# Nanobody variants against a pentapeptide repeat-containing protein from Nonomuraea

Target sequence: MFGTTTFIDVAFIEATFNSGTTFGWATFTGFAFFDGAAFSGDAGFEGATGLEGAKLHDVRIAPAEVERRWPAAWREEPSVDGWRTLRLAAEPSGGPEDSGG

Starting nanobody, numbered sequentially: QVQLVESGGGLAQAGGSLRLSCAASGRTISDYTMAWFRQPPGKEREFVAAGSASGRYTYYADSVKGRFTISRDNAKNTVYLQMNSLKPEDTAVYYCAAPDRYFSGSPSGFDYWGQGTQVTVSS

Backbone model:
């Protein structure tokens, strides 16, 4: 078995992630900068860990009929013109007693 | 073959300034994130600063924010680190680093490193 890929202090700033790229079961340590990155195809982050502090400003997700799985630490949200974006799932939205309804 | 060559290190007094240069060859830096790391005596190498290809995003370690500035001159294919308000704890070998344009699964995310330039800050 090749072990889980470990990424240390990665900078994917303004990178374009095309189809066939996956980070499944990867471990990220240190910083992880994805600001300005674009996901144009498939994206696989199933089982990836260590992304709770990632920088995700201006991430763009192209409209496409492709498989995308994000780490639990991230959430995908609508943006403009059918594009989407990413946020940290743990960031508060400012809704105090939102019971999740 | 990509080569990164740092220069501009030397001796500085606390409170002084130095400007490091990293001359790149074998690639045009205008398409790449460029970063600075440093290794203090007896310590692990640590992140200092990074700047995106477009210049839109810059990043600094907390210990250097407000004192250090990363910049680049694409015509000279060179990235700089302006270091102001130097402190003795800034003493280290400073390295320029760059990723492969295509992410490769490297453990550090940076595949190309220079030889380093020594910065020594006396009190």

All structures and outcomes here come from computer prediction, not from laboratory measurement.

## p.Tyr57Lys/p.Tyr59Leu/p.Ser106Leu

How do these replacements affect predicted affinity? It falls sharply against the starting design.

In the binder's CDR2, Tyr57 lies against target Ile13, Glu14, Asp35 and Gly36 and hydrogen-bonds to Asp58. Binder Tyr59 rests on target Ile13 and Phe33 and hydrogen-bonds to Asp35, while CDR3 Ser106 only grazes target Phe7. The variant has no reliable pose. Losing both aromatic rings is a plausible cause, though the replacements cannot be separated.

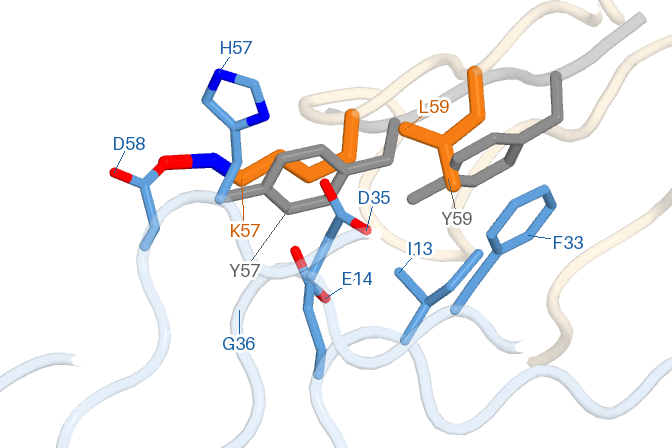
Close-up of p.Tyr57Lys/p.Tyr59Leu near target Ile13, Phe33, Asp35 and Asp58, with old side chains gray, new ones orange and target residues blue. Here and below, any dashes link polar atoms that lie close in one sampled model; the discussion ignores those that don't recur across predictions.

## p.Ala53Pro/p.Arg56Leu/p.Tyr57Ser

Should we expect this CDR2 variant to boost binding? No, expect a steep decline.

Binder Ala53 and Arg56 only brush target Glu14, so Tyr57 has the most to lose. Serine keeps a hydroxyl but lacks the ring's reach and surface. With no dependable pose, that remains an inference, and the starting design is still the current lead.

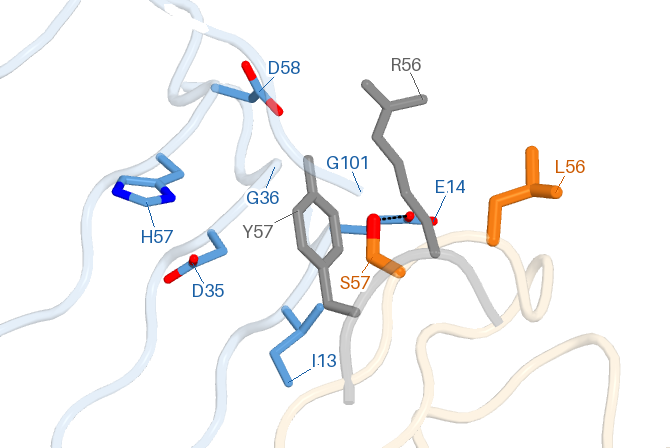
Close-up of p.Arg56Leu/p.Tyr57Ser near target Ile13, Glu14, Asp35 and Asp58.

## p.Arg101Lys/p.Pro107Arg/p.Ser108Gly

Does this CDR3 variant reduce predicted affinity? No, it raises it and becomes the current lead.

Binder position 101 makes no lasting contact as either residue. Pro107's backbone hydrogen bond to target Ile8 goes, and Arg107 lightly touches target Phe7 and Val10. Where Ser108 skims target Ile8, Asp9 and Val10, Gly108 forms a backbone-to-backbone hydrogen bond with Ala11. Glycine may let the loop settle closer, but the gain belongs to the set.

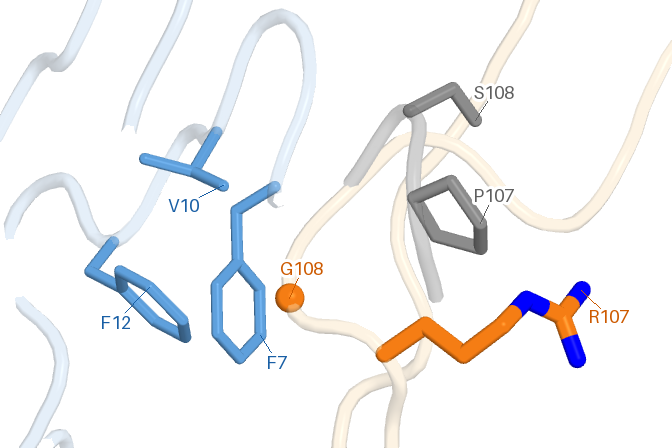
Close-up of p.Pro107Arg/p.Ser108Gly near target Phe7, Val10 and Phe12, with the old binder overlaid on the new pose.

## p.Tyr57Lys/p.Arg107Gly

Could this pair cost the binder some of its grip? Yes, the predicted grip loosens greatly.

No trustworthy pose emerges. Binder Arg107 has only light contacts with target Phe7 and Val10 to give up, so the loss of Tyr57's packing and its bond to target Asp58 is the likelier cause.

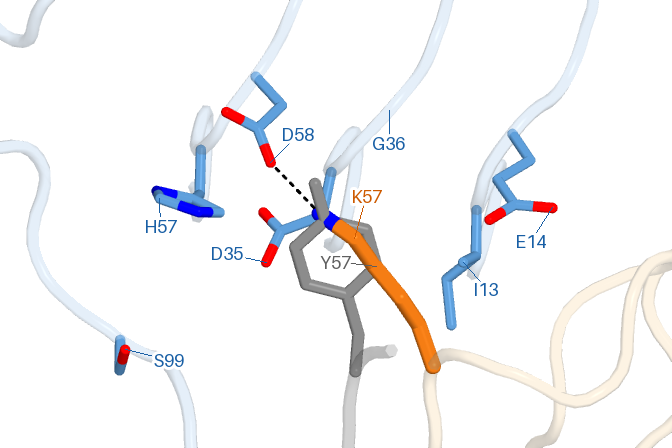
Close-up of p.Tyr57Lys near target Ile13, Glu14, Asp35 and Asp58.

## p.Tyr59Phe

Does removing this CDR2 hydroxyl improve binding? No, predicted binding is worse.

Binder Phe59 keeps the tyrosine's packing on target Ile13, Phe33, Asp35 and Lys55, but loses the hydrogen bond to Asp35 and the contact with target Gly101. The hydroxyl appears to earn its place by donating to the carboxylate.

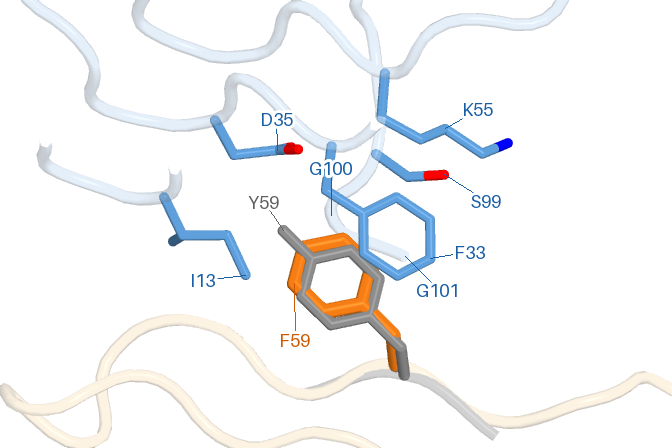
Close-up of p.Tyr59Phe near target Ile13, Phe33, Asp35 and Lys55.

## p.Pro99Ala/p.Phe103Thr

What does this CDR3 pair do to predicted affinity? Affinity increases, and both replacements join the current lead.

Binder position 99 has no stable contact before or after. Phe103 rests on target Phe12, whereas Thr103 holds no contact, so the contacts do not explain the gain. A change in the loop's preferred shape is one possibility.

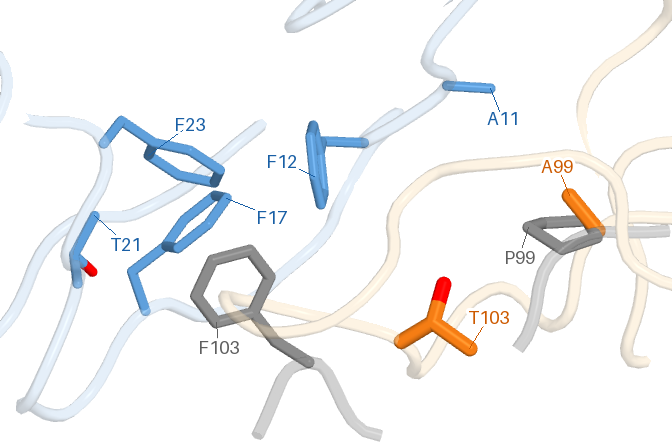
Close-up of p.Pro99Ala/p.Phe103Thr near target Phe12, Phe17 and Phe23.

## p.Phe110Gln

Is this CDR3 replacement likely to boost binding? No, a large decline is predicted.

Binder Phe110 sits against target Ala11 and Phe31, a nonpolar surface where polar Gln110 finds no lasting contact. Binder Ser52 also leaves target Ile13, and Gly108 loses its bond to target Ala11. The ring probably helps seat the wider interface.

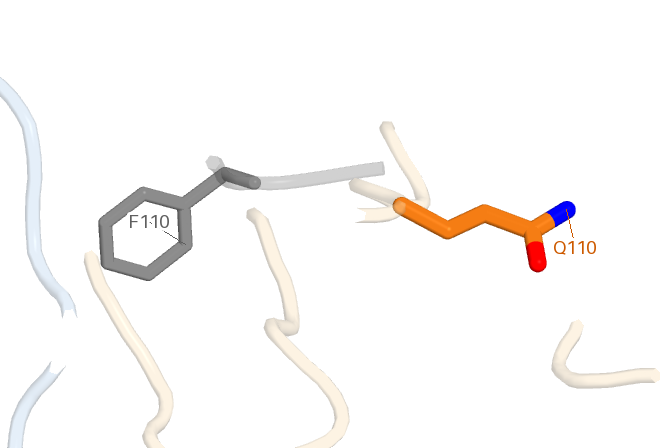
Close-up of p.Phe110Gln, with the old binder overlaid on the new pose and no target residue near enough to draw.

## p.Arg107Tyr/p.Phe110Gln

Does this combination reduce predicted affinity? Yes, severely.

Binder Tyr107 grazes target Phe7 and Val10 as the arginine does, but misses Phe12, and Gln110 again makes no stable contact. The pose moves, parting binder framework Phe37 from target Phe31 and breaking Gly108's bond to target Ala11. A ring at 107 does not appear to compensate for the one removed at 110.

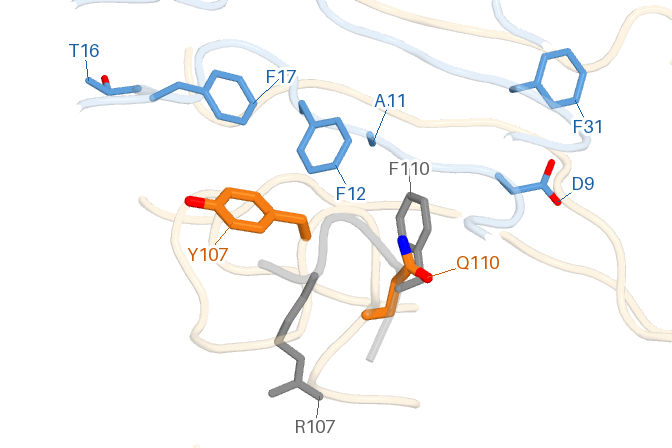
Close-up of p.Arg107Tyr/p.Phe110Gln near target Ala11, Phe12 and Phe31.

## p.Gly108Tyr

Could a ring here weaken the binder's grip? Yes, the modelled grip is far looser.

Binder Tyr108 gains packing on target Phe12, but the backbone bond to Ala11 disappears and binder Tyr59 loses target Lys55. The bulky side chain probably keeps the two backbones from pairing.

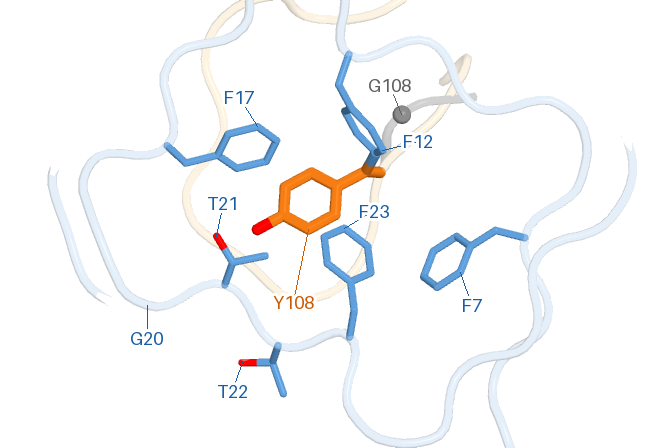
Close-up of p.Gly108Tyr near target Phe7, Phe12, Phe17 and Phe23.

## p.Thr33Ser/p.Tyr57Arg/p.Gly108Asp

Do these replacements improve binding? No, they make predicted binding much worse.

In the current lead, CDR1 Thr33 lightly touches target Ala11 and Ile13. The variant trims this residue while removing both Tyr57's ring and the glycine that pairs with target Ala11. No credible pose results, so the loss cannot be assigned to one replacement.

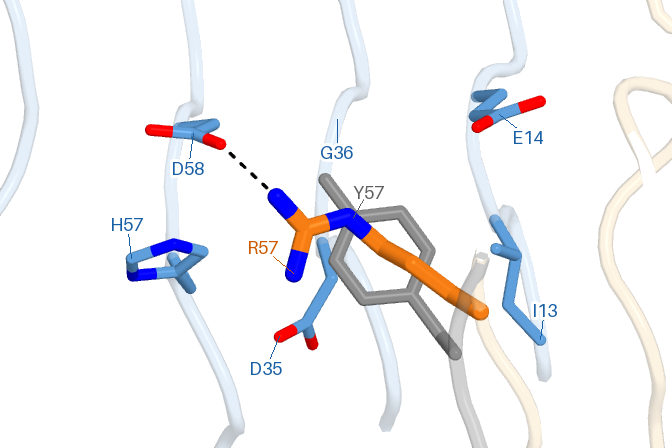
Close-up of p.Tyr57Arg near target Glu14, Asp35 and Asp58.

## p.Tyr57Arg

How does this replacement alone affect predicted affinity? Affinity drops steeply.

Binder Arg57 forms salt bridges with target Glu14 and Asp58, but gives up the tyrosine's packing across Ile13, Glu14, Asp35 and Gly36. Binder Tyr59 also loses target Lys55. Although this patch is acidic, it seems to need a flat ring more than a complementary charge, consistent with the lysine and serine variants.

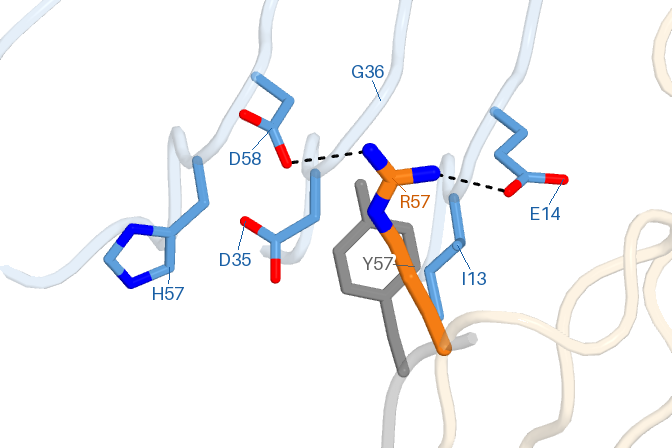
Close-up of p.Tyr57Arg near target Ile13, Glu14, Asp35 and Asp58.

## p.Gly109Ala

Should we expect a methyl group here to boost binding? No, expect essentially no change.

CDR3 Gly109 only skims target Asp9 and Val10, and Ala109 makes no persistent contact. Little is lost or gained, and the current lead stays.

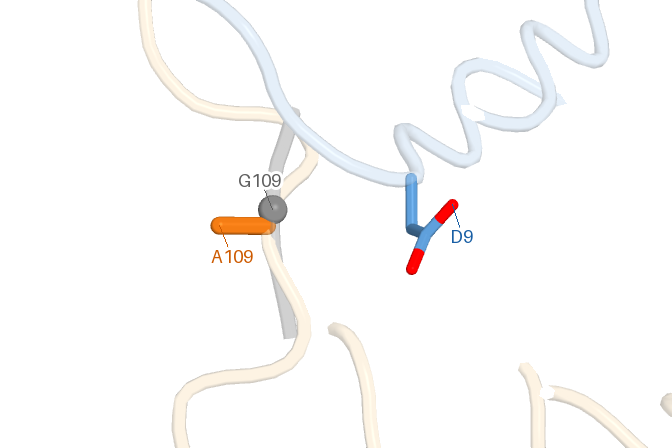
Close-up of p.Gly109Ala near target Asp9.

## p.Gly109Glu

Does an acidic side chain here reduce predicted affinity? No, it raises it, and this variant becomes the current lead.

In place of glycine's faint contacts, binder Glu109 lies against target Phe7 and hydrogen-bonds to the backbone of Ile8, both in a strand. Glutamate presumably succeeds by offering what alanine cannot: length to reach the strand and a tip that accepts hydrogen bonds.

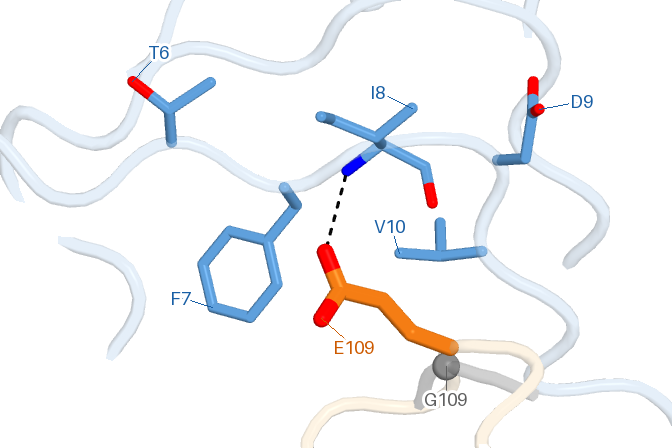
Close-up of p.Gly109Glu near target Phe7, Ile8 and Asp9.

## p.Ser52Asn/p.Ser104Thr/p.Gly108Asp

Could this variant cost the binder some grip? Yes, a great deal, according to the prediction.

In CDR2, Asn52 keeps serine's contact with target Ile13 and adds a hydrogen bond to Glu14. In CDR3, Thr104 brushes target Thr16, where serine has no stable contact. However, Asp108 loses the bond to target Ala11, binder Thr33 stops packing on that residue, and binder Glu109's bond to target Ile8 breaks. Position 108 is the likeliest cause, though it is not isolated here.

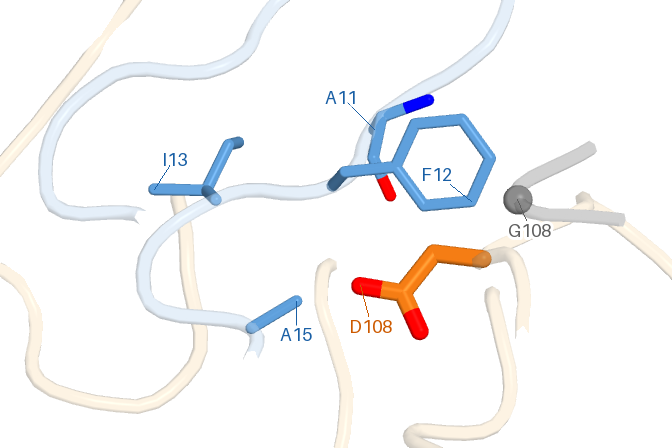
Close-up of p.Gly108Asp near target Ala11, Phe12 and Ile13.

## p.Gly108Val

Does a compact hydrophobic residue here improve binding? No, predicted binding is far worse.

Binder Val108 nestles among target Phe7, Val10, Phe12 and Phe23, yet the backbone bond to Ala11 is gone. Binder Thr33 loses target Ala11, and binder Arg107 loses the contacts it has in the current lead: packing on target Phe7 and a hydrogen bond to the Thr6 backbone. As with tyrosine, new packing seems to come at the expense of the loop's fit.

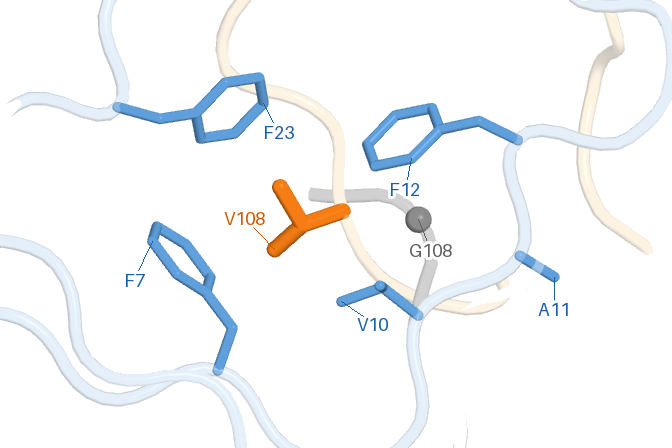
Close-up of p.Gly108Val near target Phe7, Val10, Ala11, Phe12 and Phe23.

## p.Ser104Tyr

What effect does this CDR3 replacement have on predicted affinity? None that is discernible.

Neither serine nor tyrosine at binder position 104 keeps a contact with the target, so the larger side chain apparently adds nothing. The current lead stays.

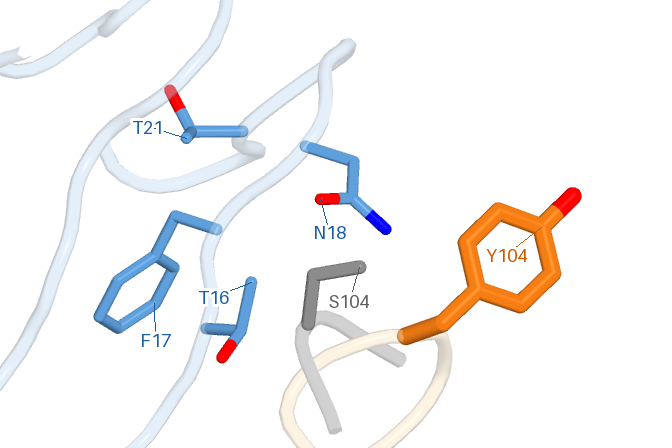
Close-up of p.Ser104Tyr near target Thr16, Phe17, Asn18 and Thr21.

## The best design and what the target wants

The best design carries p.Pro99Ala/p.Arg101Lys/p.Phe103Thr/p.Pro107Arg/p.Ser108Gly/p.Gly109Glu, all in CDR3. It is predicted to bind far better than the starting nanobody, and its interface is modelled with confidence.

Final sequence: QVQLVESGGGLAQAGGSLRLSCAASGRTISDYTMAWFRQPPGKEREFVAAGSASGRYTYYADSVKGRFTISRDNAKNTVYLQMNSLKPEDTAVYYCAAADKYTSGSRGEFDYWGQGTQVTVSS

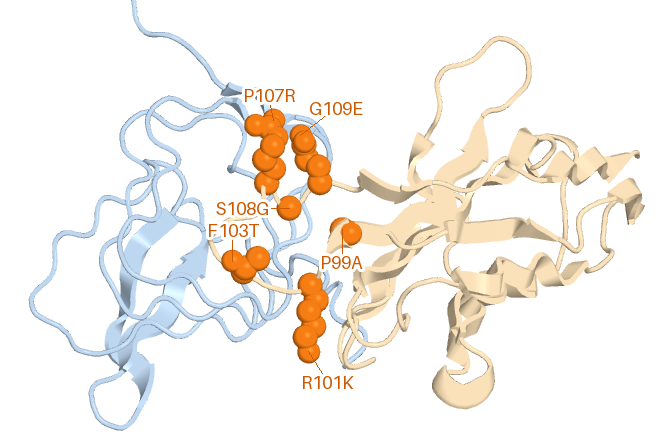
The whole final complex, with the target pale blue, the binder pale orange and side chains that differ from the start as orange spheres.

In CDR2, the predictions favor tyrosines at 57 and 59. Their rings cover the surface around target Ile13, and their hydrogen bonds go to target Asp58 and Asp35, respectively. Binder Ser52 adds packing on target Ile13, Ser54 bonds to target Glu14, and Arg56 forms a salt bridge with target Asp58.

The target's nonpolar patch of Ala11, Phe31 and Phe33 appears to want hydrophobic partners, above all binder Phe110. Binder Thr33 and framework Phe37 and Phe47 also pack there, though none is tested alone.

In CDR3, the predictions favor bonds to the target's backbone: glycine at 108 to pair with Ala11, and glutamate at 109 to reach Ile8. Binder Arg107 bonds to target Thr6, though its own contribution is not isolated.

The predictions argue against trading Tyr57 for a positive charge, removing Tyr59's hydroxyl, putting polar glutamine at 110, or adding a side chain at 108, even one that makes new contacts.